The target is a toxin of the RelE/ParE family, from a type II toxin-antitoxin system of Roseburia inulinivorans; the sequence used here may be a single domain of it. The site is mostly helical, with an adjoining loop, and mixes charged side chains with hydrophobic ones. The binder is a nanobody of 120 residues, numbered sequentially along the chain rather than by an antibody scheme. Every structure and every effect on binding described here is computed, not measured.

Target sequence: MFKIIFYEDKNGKCELQRYLIELKRKADNGNKNARINLNKIVAYIDMLEEMGTRIGEPITKHLYGEIWELRPQGNRILYAYYENDTFILLHHFKKKTRKTPKRELEKAVNNLQDYRERMEK

Starting nanobody: QVQLQESGGGLVQAGGSLRLSCAASGSTFIILYMGWYRQAPGKEREFVAGIDEDDDPYYADSVKGRFTISRDNDTVYLQMNSLKPEDTAVYYCAALLSFEDLGGLIKLYWGQGTQVTVSS

Computed backbone of the complex, before any changes:
Amino acid sequence: MFKIIFYEDKNGKCELQRYLIELKRKADNGNKNARINLNKIVAYIDMLEEMGTRIGEPITKHLYGEIWELRPQGNRILYAYYENDTFILLHHFKKKTRKTPKRELEKAVNNLQDYRERMEK
Amino acid sequence: QVQLQESGGGLVQAGGSLRLSCAASGSTFIILYMGWYRQAPGKEREFVAGIDEDDDPYYADSVKGRFTISRDNDTVYLQMNSLKPEDTAVYYCAALLSFEDLGGLIKLYWGQGTQVTVSS
Repeated sequence: MFKIIFYEDKNGKCELQRYLIELKRKADNGNKNARINLNKIVAYIDMLEEMGTRIGEPITKHLYGEIWELRPQGNRILYAYYENDTFILLHHFKKKTRKTPKRELEKAVNNLQDYRERMEK
Repeated sequence: QVQLQESGGGLVQAGGSLRLSCAASGSTFIILYMGWYRQAPGKEREFVAGIDEDDDPYYADSVKGRFTISRDNDTVYLQMNSLKPEDTAVYYCAALLSFEDLGGLIKLYWGQGTQVTVSS
């Protein structure tokens, strides 16, 4: 079992949490695609919590350095292992291409650095 | 309620072939992912091959070119060729299933495993 942490920026904002809240609102109002999308994201996070990176492709994939990617259909969640059996969910984006755009990777790297700096104080 | 029924394991000589199958049954569901994992004594369970909802296959490096995953409806197959003693393990089927009738529940299910033994 692993622990899952959602990254929050210095202002306390978590883009992934905001996205999930909006998906839930749409799903509760009868949007079937939002319900499926929400349930896939939750299920993929649960699999990461249970098995970590050993669940394999196509569920998760190593990208660059410390950055890994969860691959729920239509969405990508970039994450990293931190310490003490903990994964940090760093950045979310909607999939538009097969390869992860460089700027999304850079965002995740920057968020991991920001998290480390704030937690080491 | 959901059952994953594995078959096709057994004893085979090195260089031989086996075909594993896994049928998902029970409630009405949509298959989002099916995969094969294996566990040798004293080791952790490891990914072998998987197939997504678009029928795109994925393989661990150790089995690429020797194993082929395919799916026909609710049944996934693993064709294992050029088997090596290192392939000896219990092979587990996994299925990620979606249940629209249960509010869109999505859950990962595991089979009980089938033994594959490759002798020298």

On the target, the helical part of the site includes Lys32, Arg35, Ile36, Asn39, Lys40, Ala43, Tyr44, Met47, Met51, Arg54 and Ile55, and the loop runs from Gly56 to Ile59. The nanobody meets it with all three CDRs and some framework residues. Each step mutates the incumbent, the best design so far, and is compared with it.

Step 1 is Y58L, in CDR2, and the predicted loss is large. The binder's Tyr58 lies against Glu57 and Pro58 of the target loop, whereas the leucine variant cannot be docked with confidence. Aromatic rings stack well on proline, and a short, branched side chain may be a poor substitute. The starting design stays.

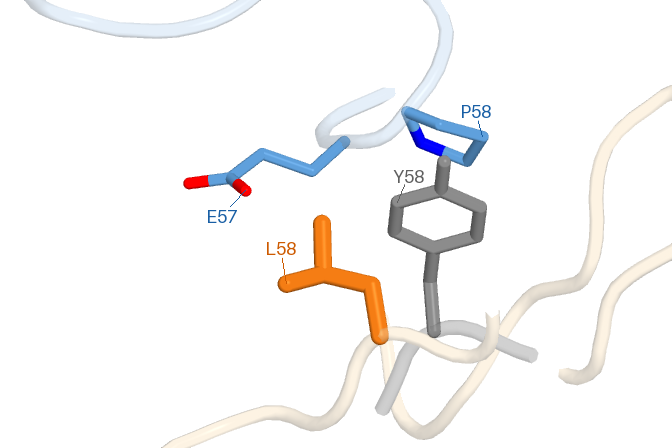
Y58L beside target Glu57 and Pro58, with the old side chain in gray, the new one in orange and the target's residues in blue. Each close-up shows one of several predicted models, with close polar atoms joined by dashes; a bond that most other predictions lack is treated as absent in the text.

Step 2, L32E in CDR1, is predicted to improve binding. The binder's Leu32 only rests against target Lys40, while glutamate forms a salt bridge with it. Pairing the lysine's charge appears to be worth more than a nonpolar contact alone. Glu32 is carried forward.

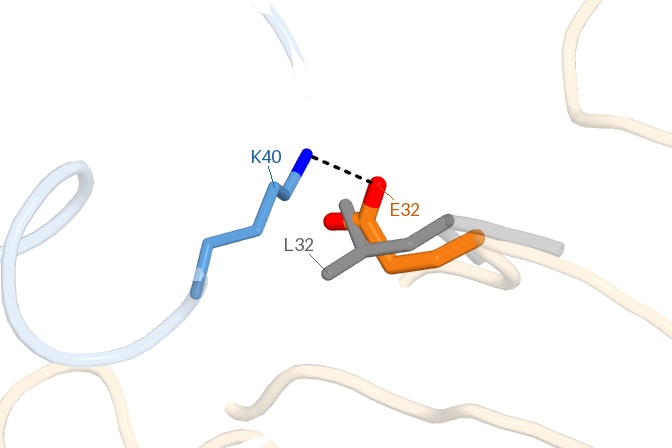
L32E and target Lys40.

Step 3 makes L96G in CDR3, which is predicted to impair binding severely. The binder's Leu96 sits on target Tyr44 and Met47; with glycine, no reliable complex emerges. Removing the side chain probably leaves this hydrophobic patch uncovered and may also loosen the base of CDR3. Leucine stays.

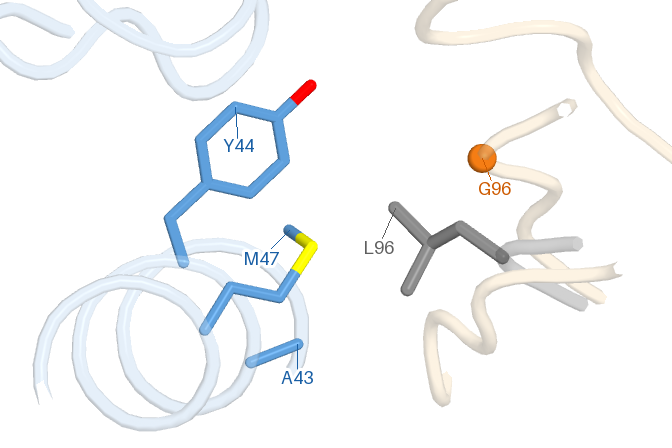
L96G with target Ala43, Tyr44 and Met47.

Step 4 tries Y58M, and the variant is much less likely to bind, by the model. Its placement is uncertain, so nothing can be said of methionine's contacts. Hydrophobicity alone seems unable to replace tyrosine against target Glu57 and Pro58.

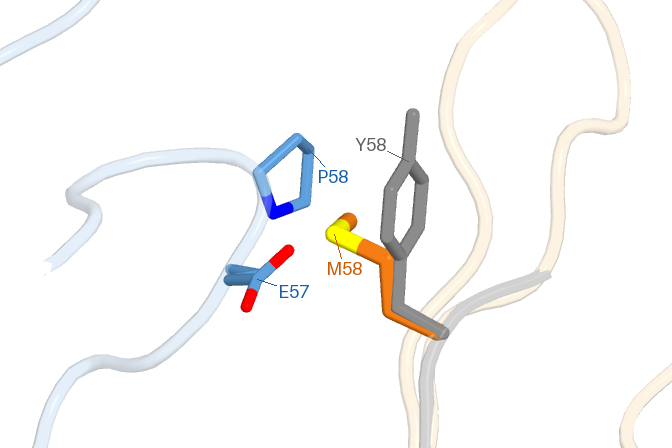
Y58M, laid onto the earlier design's pose, beside target Glu57 and Pro58.

Step 5 combines Y33W, L96D and G104D, for a large predicted loss. In the incumbent, Tyr33 covers target Pro58 and Ile59, Leu96 covers target Tyr44 and Met47, and the backbone of Gly104 hydrogen-bonds to target Asn39. The variant has no dependable binding mode. A charge on the hydrophobic patch under position 96 is a plausible cause, but this step cannot separate the mutations. The combination is dropped.

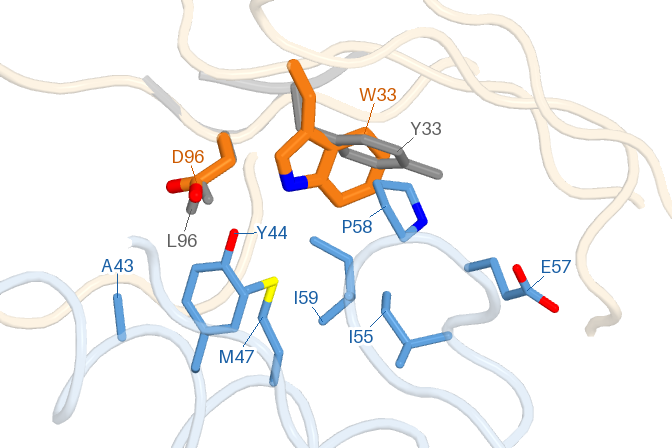
Y33W and L96D, laid onto the earlier design's pose, with target Ala43, Tyr44, Met47, Ile55, Glu57, Pro58 and Ile59.

In step 6, Y58S is predicted to weaken binding greatly. Again the nanobody cannot be placed with confidence. Serine keeps a hydroxyl but has neither the reach nor the surface of tyrosine, and probably leaves target Glu57 and Pro58 bare.

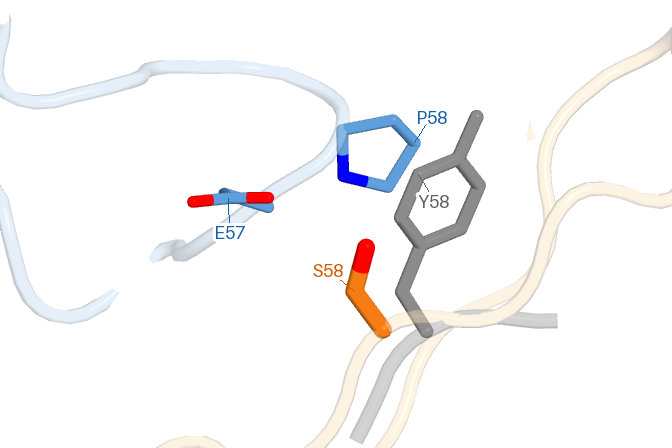
Y58S near target Glu57 and Pro58.

Step 7 is G104D alone, in CDR3, and brings a large predicted gain. The backbone hydrogen bond to target Asn39 survives, and the new aspartate adds a salt bridge to target Arg35 and contact with target Ile36. An acid suits this basic end of the site, where glycine has no side chain to offer. This also suggests that the loss in step 5 comes from the other mutations there. The variant, carrying Glu32 and Asp104, becomes the incumbent.

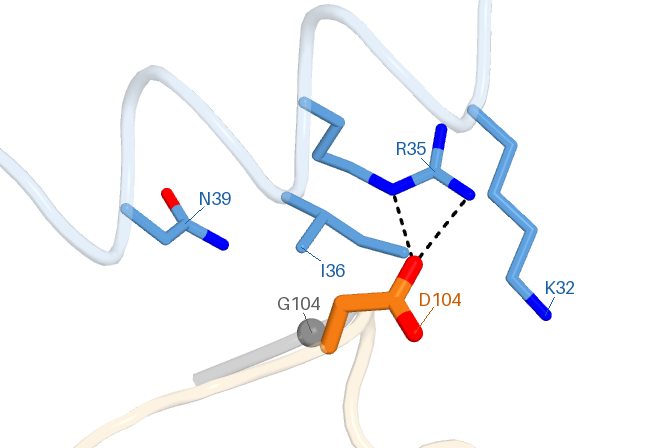
G104D with target Lys32, Arg35, Ile36 and Asn39.

Step 8, Y33L in CDR1, is predicted to impair binding. Leucine touches the same target residues as tyrosine, Pro58 and Ile59, so the contacts do not account for the difference. The flat ring may simply cover them better. Tyr33 is retained.

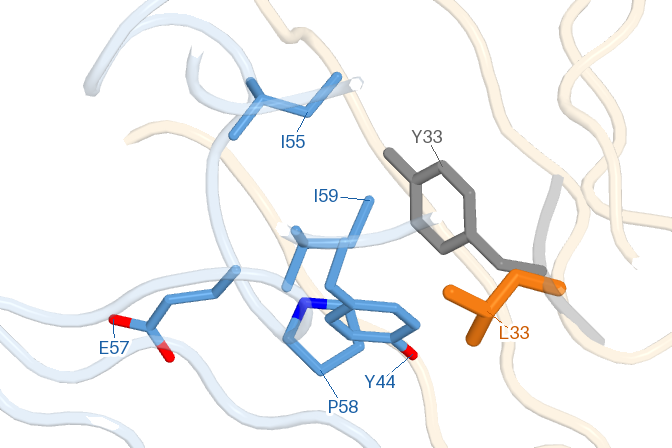
Y33L with target Tyr44, Ile55, Glu57, Pro58 and Ile59.

Step 9 repeats Y58L on the present incumbent, and the predicted loss is again large. The complex is once more unresolved. The salt bridges added elsewhere apparently cannot make up for taking tyrosine off target Glu57 and Pro58.

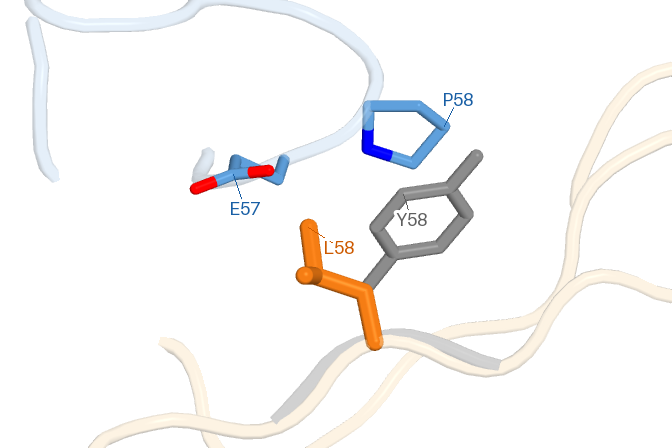
Y58L, laid onto the earlier design's pose, next to target Glu57 and Pro58.

With E32I, step 10 gives a design that is less likely to bind, by the model. Isoleucine leans on target Lys40, as the original leucine does, but the salt bridge is gone. Both aliphatic residues fall short of glutamate, which points to the charge pair as the useful feature. Glu32 stays.

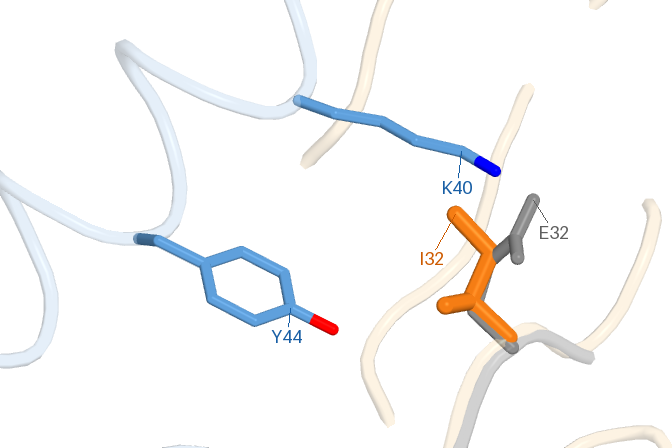
E32I with target Lys40 and Tyr44.

Step 11 introduces Y58D, which is predicted to weaken binding sharply and yields no trustworthy pose. Aspartate offers little surface to target Pro58 and would put a negative charge near target Glu57. Repulsion may contribute, though uncharged replacements also fare badly here.

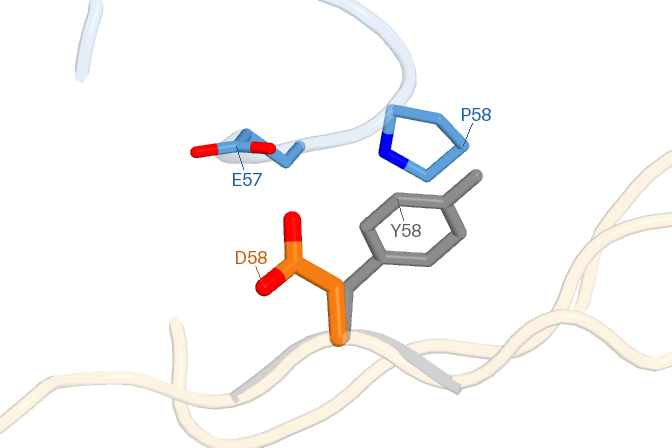
Y58D, laid onto the earlier design's pose, with target Glu57 and Pro58.

Step 12, L108I in CDR3, is a predicted loss. Both isomers contact target Met47, so the contacts leave the result unexplained. Isoleucine branches closer to the backbone and may fit the methionine less comfortably. The incumbent keeps Leu108.

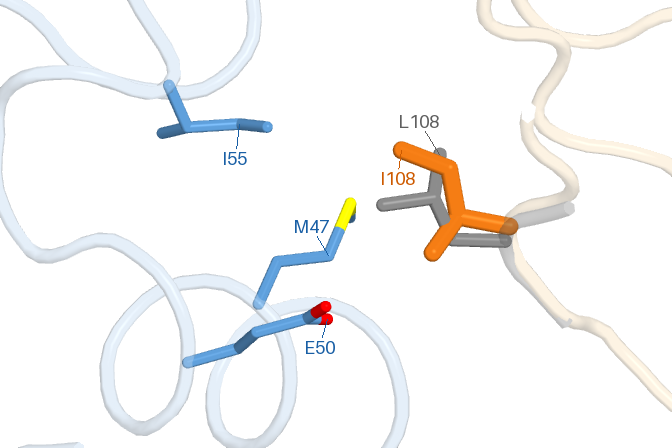
L108I with target Met47, Glu50 and Ile55.

In step 13, L96V is predicted to impair binding. Valine still reaches target Met47 but loses the contact that leucine makes with target Tyr44. It does less damage than glycine does in step 3, as might be expected if it covers part of the patch. Leucine seems to have the length to span both residues and is kept.

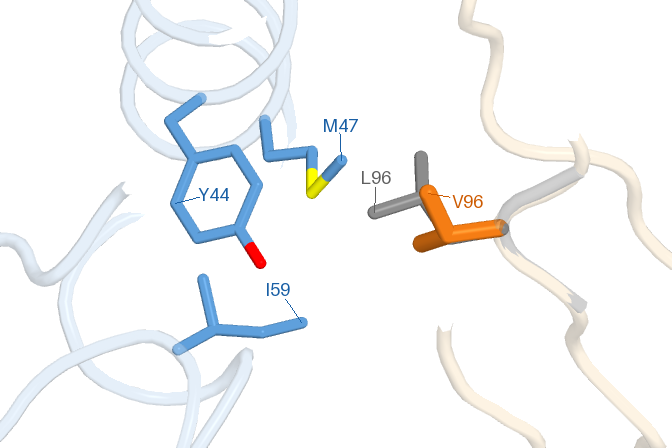
L96V with target Tyr44, Met47 and Ile59.

Step 14 makes G103P in CDR3, and the design is far less likely to bind, by the model. In the incumbent, the backbone of Gly103 hydrogen-bonds to target Asn39. Proline preserves that bond and adds contact with target Arg35, but the neighboring binder Asp104 comes away from target Ile36. That change seems small for so large an effect; the rigid ring may also distort a turn that needs glycine's flexibility. Gly103 remains.

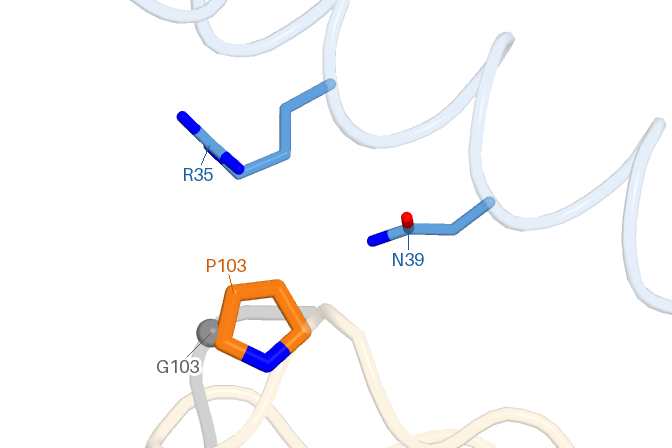
G103P with target Arg35 and Asn39.

Step 15 brings D56N, S98L and I106V together, and the set is predicted to strengthen binding. The binder's position 56, in CDR2, has no lasting contact with the target as either residue. In CDR3, Leu98 settles on target Ile36, where serine makes no stable contact, and Val106 keeps isoleucine's contacts with target Asn39, Lys40 and Ala43. The binder's Glu32 now also lies against target Lys40. The new hydrophobic pairing at position 98 is a plausible source of the gain, but no mutation is isolated. All three enter the incumbent.

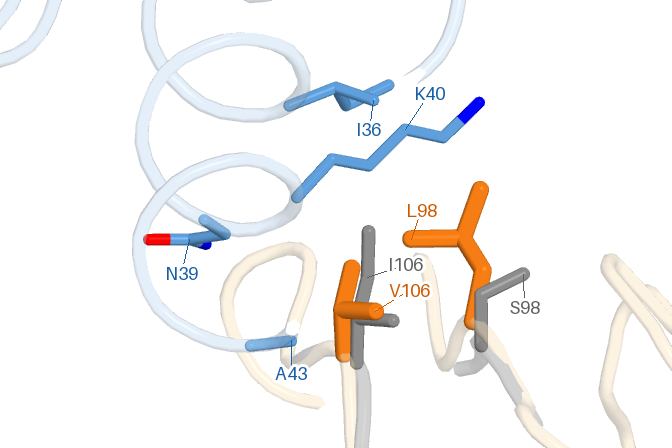
I106V and S98L with target Ile36, Asn39, Lys40 and Ala43.

Step 16 combines Y58W, L96F and L105T, and the result is a large predicted loss. Trp58 still lies on target Glu57 and Pro58. Phe96 keeps target Tyr44 and Met47 and extends to Ala43 and Ile59, while position 105 only grazes target Asn39 before and after. Elsewhere, binder Glu53 gains a hydrogen bond to target Gln73, and binder Phe47 loses its backbone-to-backbone hydrogen bond with target Arg54. The bulkier rings may shift the nanobody on the site, though the loss cannot be assigned to any one mutation. Touching more residues need not mean a better fit, and the incumbent stands.

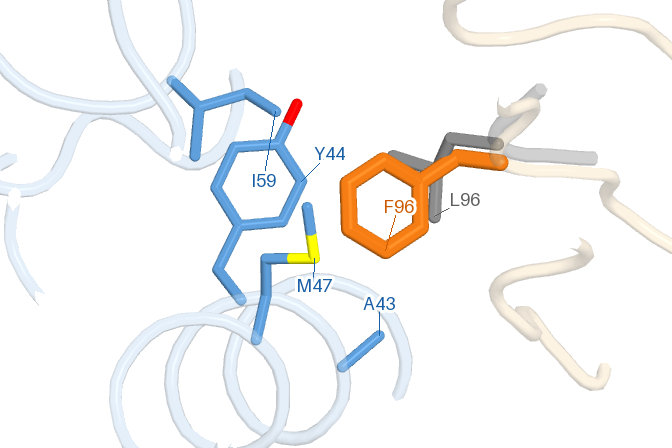
L96F with target Ala43, Tyr44, Met47 and Ile59.

In step 17, Y58M, L96F and D104S together are predicted to impair binding badly. The model finds no convincing placement. Serine cannot form the salt bridge to target Arg35 made by Asp104, which in the incumbent also lies against target Lys32 and Ile36. Y58M alone is enough to lose the pose in step 4, so this result says little about the other two mutations. None is kept.

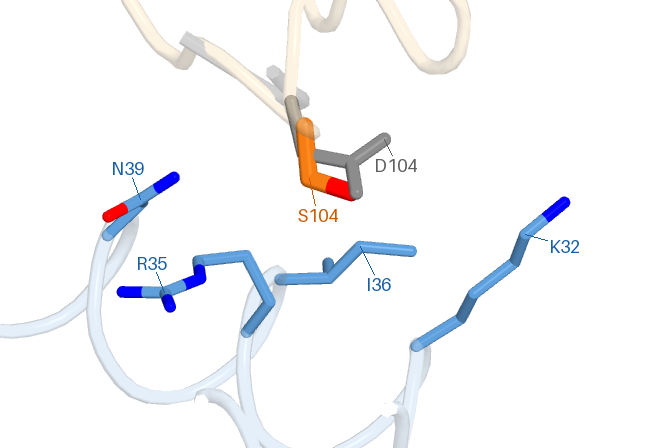
D104S with target Lys32, Arg35, Ile36 and Asn39.

Step 18, Y58Q, is predicted to weaken binding. Glutamine holds the pose and stays against target Glu57 and Pro58, so the contacts alone do not explain the loss. Its flat, neutral amide may partly imitate the ring, which could be why it does less harm than leucine, methionine, serine or aspartate. Tyr58 is retained.

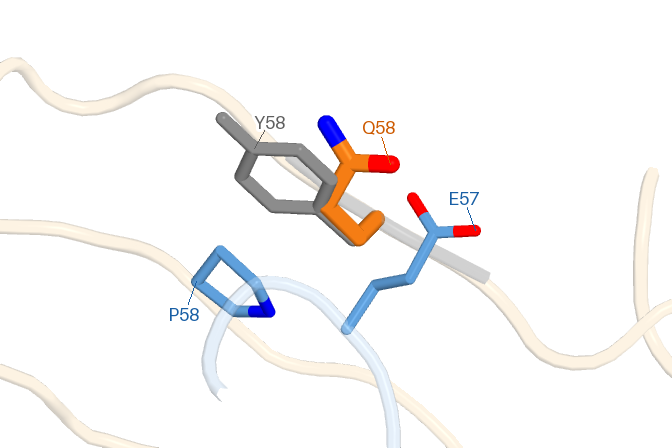
Y58Q beside target Glu57 and Pro58.

The best design overall is the one from step 15, carrying L32E, D56N, S98L, G104D and I106V. Its modelled interface is confident, and it is much more likely to bind than the starting nanobody, by the model.

Final nanobody: QVQLQESGGGLVQAGGSLRLSCAASGSTFIIEYMGWYRQAPGKEREFVAGIDEDDNPYYADSVKGRFTISRDNDTVYLQMNSLKPEDTAVYYCAALLLFEDLGDLVKLYWGQGTQVTVSS

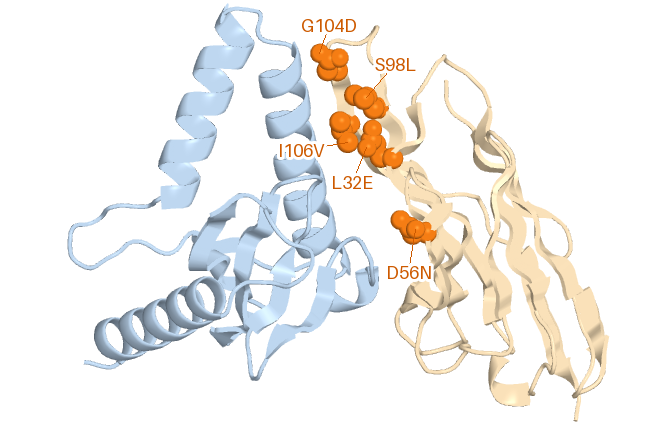
The whole final complex, with the target in pale blue, the binder in pale orange and the side chains that differ from the start as orange spheres.

The predictions favor acids facing the basic end of the site: binder Asp104 on target Arg35 and binder Glu32 on target Lys40. The unmutated binder Glu100 also pairs with target Lys32 in the final model. Nearby, they favor a flexible Gly103, and they accept Leu98 on target Ile36 and Val106 on target Ala43, though these two are tested only as part of a set.

In the middle of the site, the predictions favor leucines, with binder Leu96 spanning target Tyr44 and Met47 and binder Leu108 on Met47. On the target loop they favor tyrosines, with binder Tyr58 over Glu57 and Pro58 and binder Tyr33 over Pro58 and Ile59. The framework's Tyr37, Glu44, Arg45, Phe47 and Trp110 complete the interface around target Met51 to Gly56, but their importance is untested.

The predictions argue against replacing binder Tyr58, shortening Leu96, swapping Tyr33 for leucine or Leu108 for isoleucine, putting proline at position 103, or trading the acid at position 32 for an aliphatic side chain.